The binder covers a largely hydrophobic surface with charged edges, formed by the N-terminal loop, helical segments and C-terminal end of a HicA family toxin from a type II toxin-antitoxin system of Methanomicrobia. All structures and binding effects here are computed rather than measured, and may be mistaken.

The target sequence is: MTKFPLLPARKVINALVRLGYSIDHQKGSHIVLKSHDNQRTIVVPDHHELDRGTLKAIIKQAGIDIEDLLSVLLLF

The starting design, an 89-residue helical minibinder, is: SAAFEELKRRSVELLMERVRADPLFKGLSEEELKEVVHGGLVLVLAYVYFEDVDIDEVLRSEKRFKRIVRKFYRKMRKRVRAELKRRGQ

At the outset, the binder's second helix lies across target residues including L55, L70 and L75, while the following loop and the start of its third helix meet target M1, T2 and K3. Each candidate carries one mutation and is compared with the parent, the best design so far.

What happens when R79→E reverses a charge in the binder's fourth helix, where the arginine only grazes target E67? Predicted affinity falls, and the candidate has no reliable pose from which to read contacts. Repulsion between the new glutamate and E67 is a plausible cause. The starting design remains the parent.

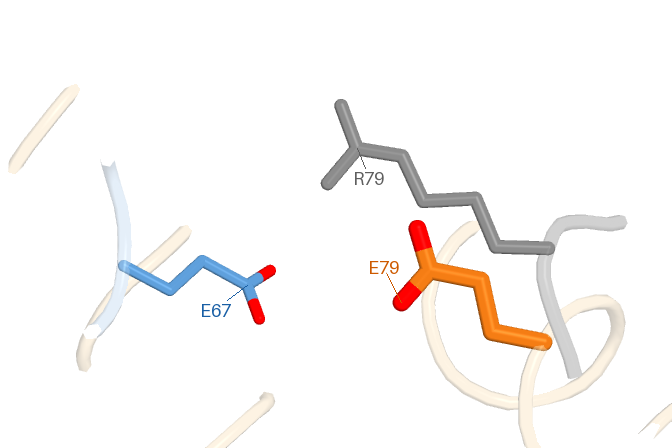
R79→E is shown near target E67, with the old side chain in gray, the new one in orange and target residues in blue. Dashes in these pictures mark polar contacts in a single prediction; the text counts only contacts that most of the models share.

In the binder's first helix, A3 rests against target T2; how does the bulkier A3→I fare? The score is essentially unchanged, and the mutation is left behind. Isoleucine touches the same threonine. Elsewhere, binder I55 gains contact with target K3 and F4, while binder Y49 loses a hydrogen bond to the backbone of target L7, changes that may offset each other.

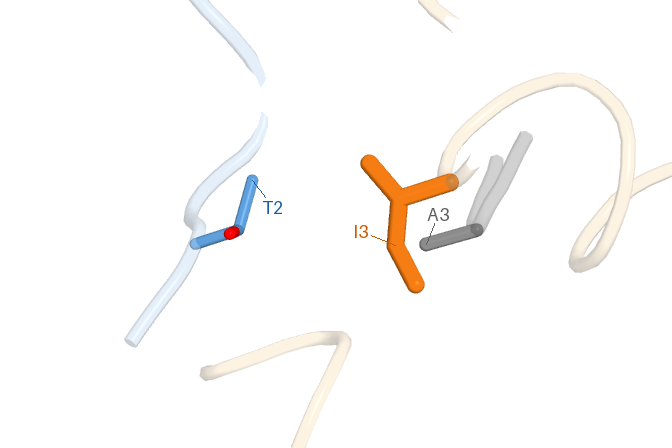
A3→I is shown with target T2.

Binder D54, in the loop before the third helix, lies against target M1 and hydrogen-bonds to the backbone of T2. What does D54→M do? It makes a poorer predicted binder and is dropped. No trustworthy pose emerges, but a long, nonpolar methionine may be a bad substitute for a short polar group beside the target's backbone.

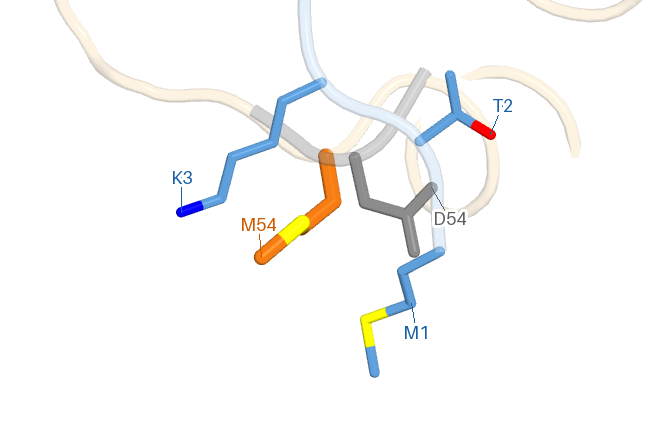
D54→M is shown with target M1, T2 and K3.

How does D54→Q compare, replacing that same contact with target M1 and T2 with a polar amide? The calculation disfavors it, so the aspartate stays. The pose is again uncertain. Glutamine can form hydrogen bonds but is longer than aspartate, which suggests that polarity alone is insufficient here.

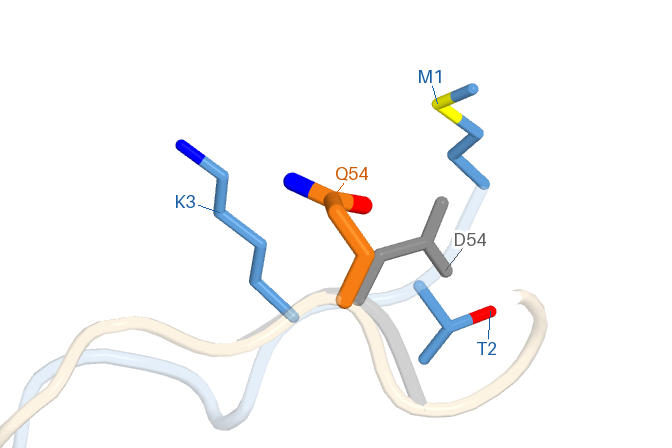
D54→Q is shown with target M1, T2 and K3.

What follows from G39→K in the binder's second helix, where the glycine hardly reaches target E67? Predicted affinity rises, and this candidate becomes the parent. The lysine lies along E67 and forms a salt bridge with it. Charge pairing probably helps, and replacing a flexible glycine may also steady the helix.

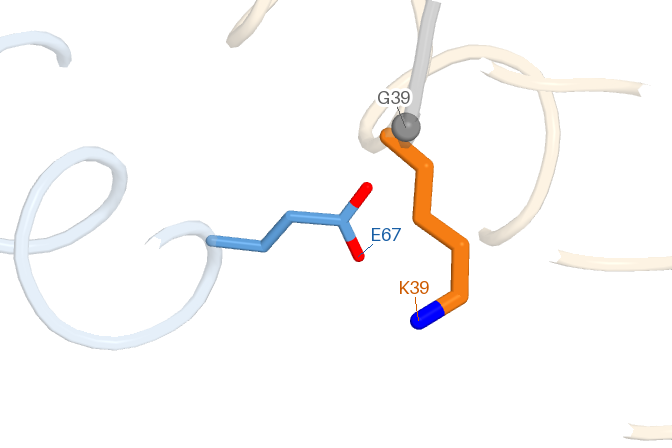
G39→K is shown with target E67.

Binder Y49, late in the second helix, contacts target F4, L7, R52, L55 and L74, hydrogen-bonds to the backbone of L7, and uses its own backbone to bond with R52. What is the effect of removing its hydroxyl through Y49→F? The predicted effect is positive, and F49 joins K39 in the parent. The ring now sits among target F4, L55, K56, I59 and I66, a mostly nonpolar pocket that likely suits a ring with no hydroxyl to satisfy.

The surrounding interface shifts too. Binder F4 reaches target P5, and binder V42 and L43 reach E67, while binder L41 leaves target L75 and V42 leaves L70. The salt bridge from binder K39 to E67 disappears, so the modelled gain does not depend on keeping it.

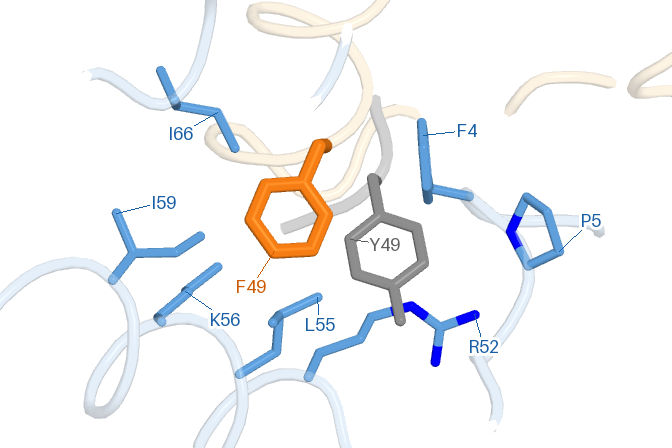
Y49→F is shown with target F4, P5, R52, L55, K56, I59 and I66.

Does L45→V matter, shortening a second-helix side chain that leans on target L74? Predicted affinity holds about level, and the parent keeps leucine. Valine touches target F4 and L70 as well as L74. Binder K34 gains contact with target F76 and binder H38 with S71, while binder F50 loses its backbone hydrogen bond to target K56. Either aliphatic residue seems adequate, despite the different contacts.

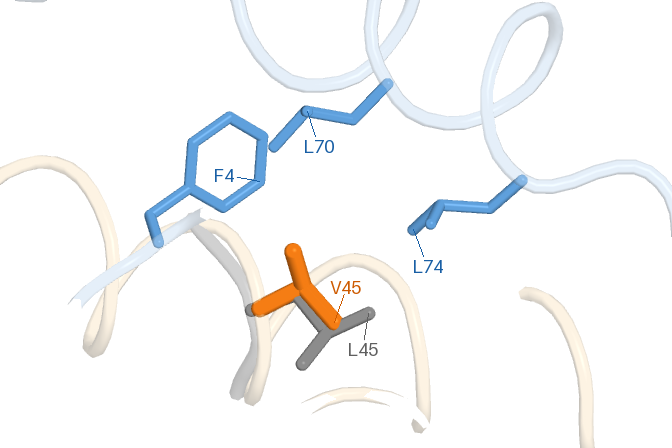
L45→V is shown with target F4, L70 and L74.

One helical turn earlier, binder L41 just brushes target L74. How is L41→Y received? It is far inferior by the score and is discarded. Without a dependable pose, the cause can only be inferred: a large, rigid ring with a polar tip may crowd the interface or disturb the binder's own packing.

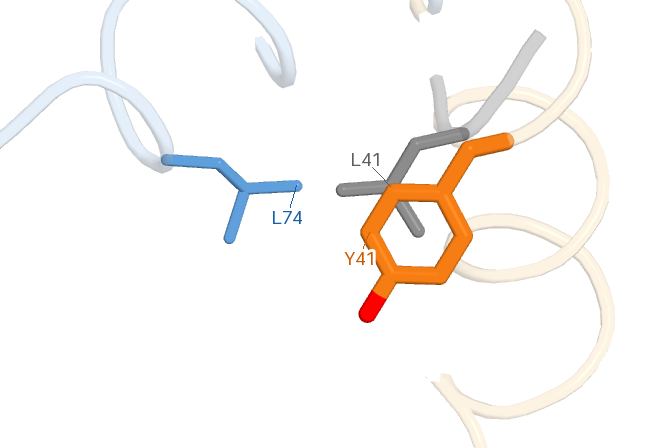
L41→Y is shown with target L74.

What does D54→M do in the present parent, where the loop aspartate touches only target M1? Predicted affinity falls, and the mutation is again set aside. This time there is a readable pose, with methionine against target M1 and K3. The added contact does not explain the decline; perhaps the loop needs a short polar residue to hold its shape.

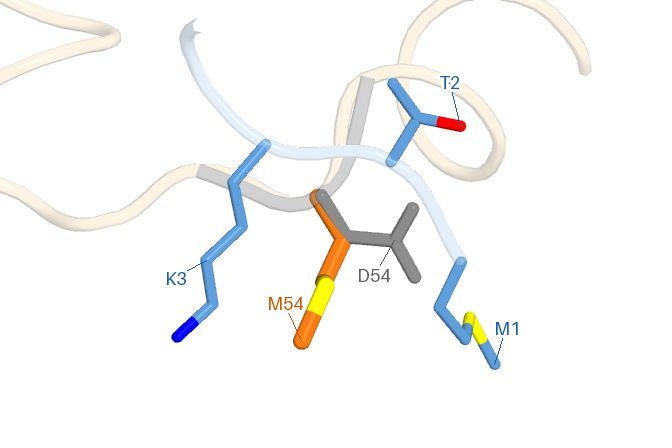
D54→M is shown in this parent with target M1, T2 and K3.

Binder E35, early in the second helix, has no lasting contact with the target. Does the charge reversal E35→K register? The predicted effect is neutral, and the parent stands. Lysine finds no stable partner either, so charge probably matters little this far from the target.

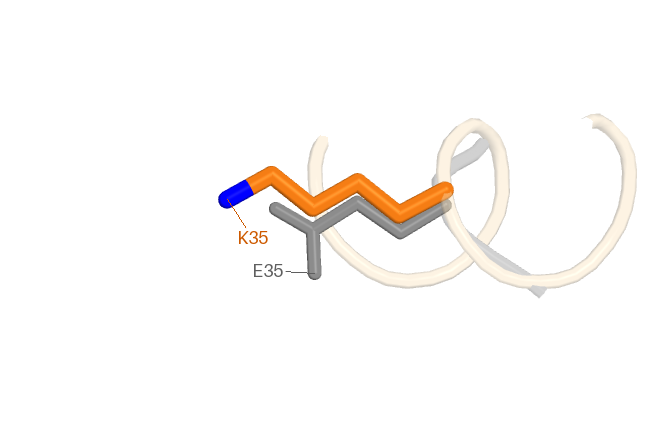
E35→K is shown, with no target residue near enough to be drawn.

In this parent, binder R79 forms a salt bridge with target E67. What comes of R79→K, which keeps the positive charge? The candidate is about as good a predicted binder and is not adopted. The shorter lysine makes no persistent contact with the target, suggesting that the bridge contributes little.

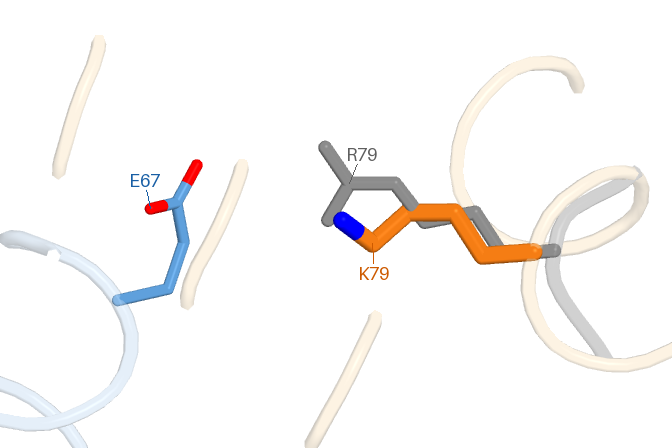
R79→K is shown with target E67.

At the end of the binder's second helix, F50 lies against target K56 and I66, and its backbone hydrogen-bonds to K56. What happens with the smaller, polar side chain of F50→N? Predicted affinity rises sharply, and N50 is carried forward with K39 and F49. Asparagine only skims I66, and the salt bridge from binder D52 to target K56 is lost. Farther away, binder V12 now meets target F76, and binder H38 settles against target S71 and hydrogen-bonds to its backbone.

The local contacts do not account for so large a gain. One possibility is that removing a bulky ring next to F49 lets the helix seat itself better along the target.

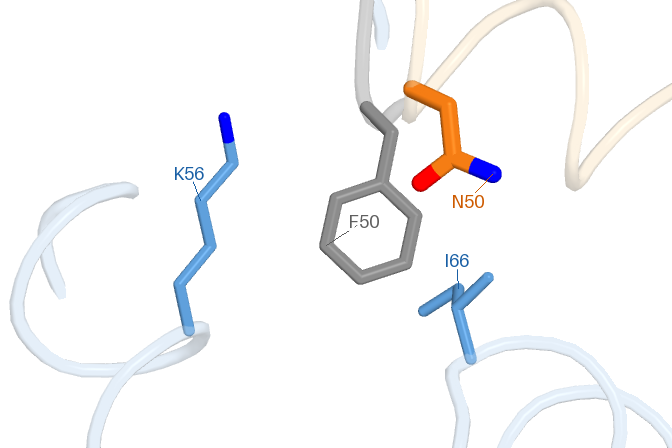
F50→N is shown with target K56 and I66.

Binder R79 still pairs with target E67 in the new parent; what if R79→Q removes its charge? The calculation has no real preference, so arginine stays. Glutamine has no regular contact with the target. Since lysine and glutamine are both tolerated, the earlier setback with glutamate more likely reflects the added negative charge than the loss of arginine.

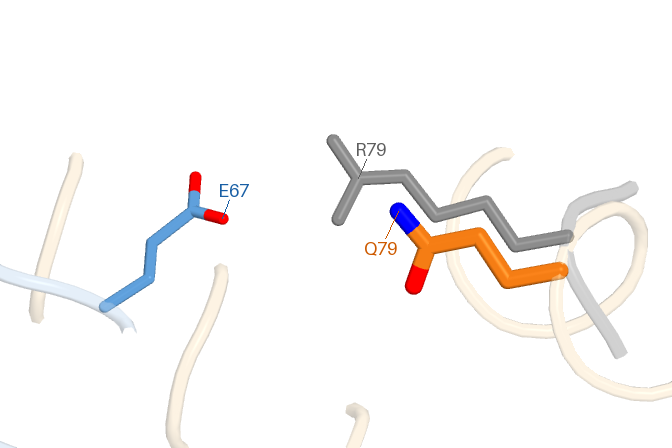
R79→Q is shown with target E67.

How does D54→N fare, exchanging the binder's loop aspartate beside target M1 for an amide of similar size? Predicted affinity stays much the same, and D54 is retained. Asparagine keeps the contact with M1. Together with the methionine and glutamine results, this points to a short polar side chain mattering more than negative charge, although the comparisons involve different parents.

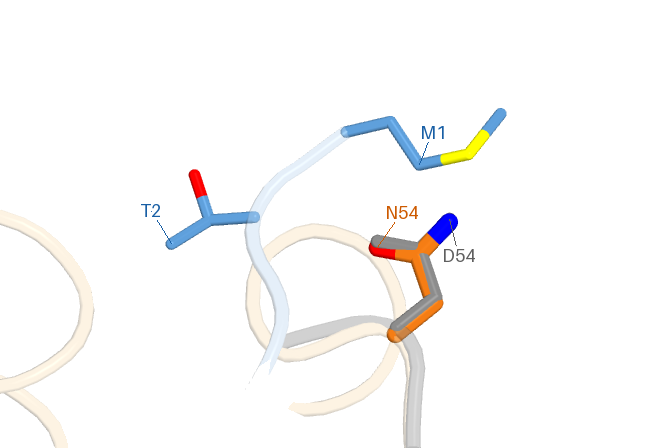
D54→N is shown with target M1 and T2.

Binder L43, in the second helix, rests on target E67. What changes when L43→I moves its branch closer to the backbone? The candidate is on a par with the parent by the score and is not kept. Isoleucine scarcely reaches E67, and binder V12 loses contact with target F76. Neither contact appears essential.

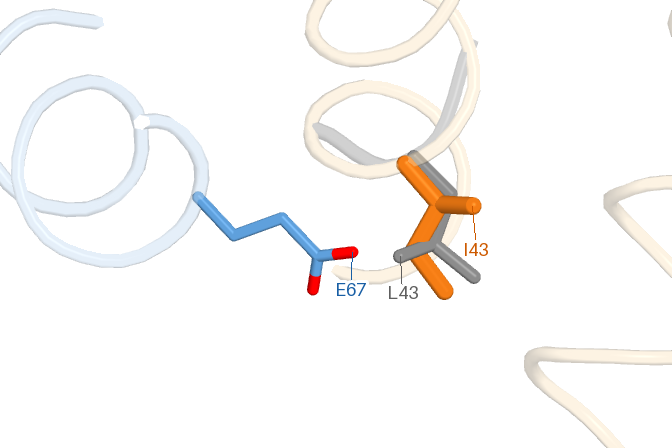
L43→I is shown with target E67.

Binder L41 now nestles against target L74 and F76. What is the result of trimming it with L41→V? The predicted effect is negligible, and leucine remains. Valine makes only a glancing contact with L74, while binder F49 picks up target R52. Given the tyrosine result, this position seems to tolerate lost bulk much more readily than a large polar ring.

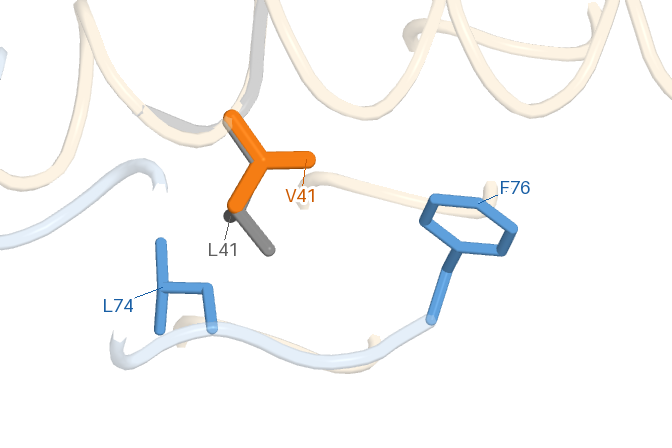
L41→V is shown with target L74 and F76.

What about K34→P, early in the binder's second helix, where the lysine lightly grazes target F76? Predicted affinity is about the same, and the parent is unchanged. Proline has no enduring target contact. Binder V12 and H38 both lose touch with F76, while binder F49 gains target R52. Proline often disrupts helices, but is probably accepted here because it falls near the start of one.

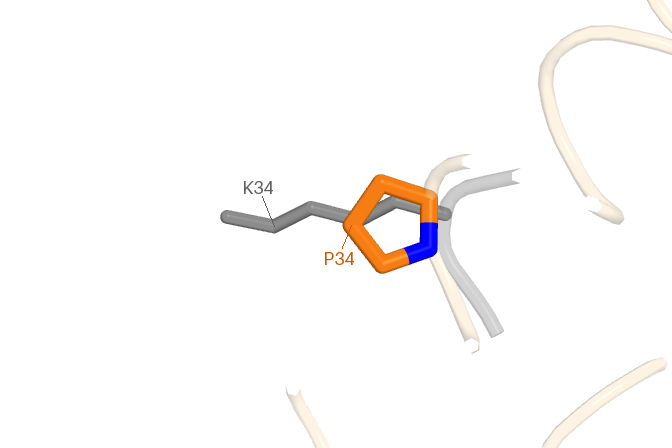
K34→P is shown, with no target residue close enough to appear.

The best design overall combines G39→K, Y49→F and F50→N. It is a far better predicted binder than the starting design, and its interface is modelled with confidence.

Its sequence is: SAAFEELKRRSVELLMERVRADPLFKGLSEEELKEVVHKGLVLVLAYVFNEDVDIDEVLRSEKRFKRIVRKFYRKMRKRVRAELKRRGQ

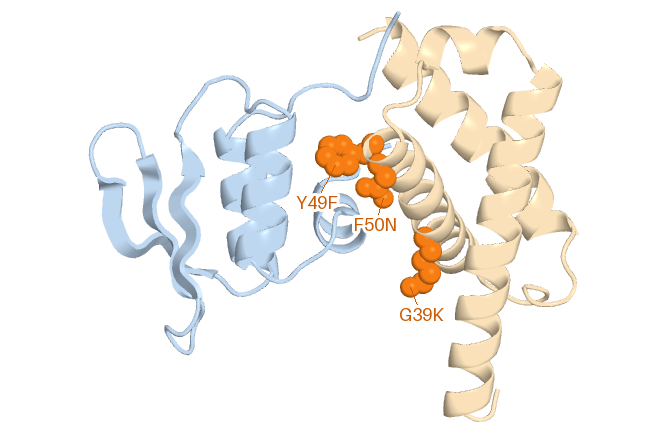
The whole final complex is shown with the target in pale blue, the binder in pale orange and the side chains that differ from the start as orange spheres.

For this target, the predictions favor a helix that lays nonpolar side chains along the hydrophobic surface. Binder F49 sits among target F4, L55, K56 and I66, where phenylalanine is preferred to tyrosine, and its neighbor at position 50 does much better as asparagine than as phenylalanine. Binder L41, V42 and L45 cover target L70, S71, L74 and F76, with H38 bonding to the backbone of S71. Leucine or valine serves at positions 41 and 45, whereas tyrosine at 41 is strongly disfavored.

At the target's N-terminus, binder I55 and D56 hydrogen-bond to T2, and binder A3 and F4 add packing. Beside target M1, the predictions favor a short polar residue at binder position 54, either aspartate or asparagine, over the longer methionine or glutamine.

Near target E67, lysine is favored over glycine at binder position 39, although its salt bridge does not persist. Binder position 79 accepts a positive or neutral polar side chain, and the calculations argue against placing glutamate there.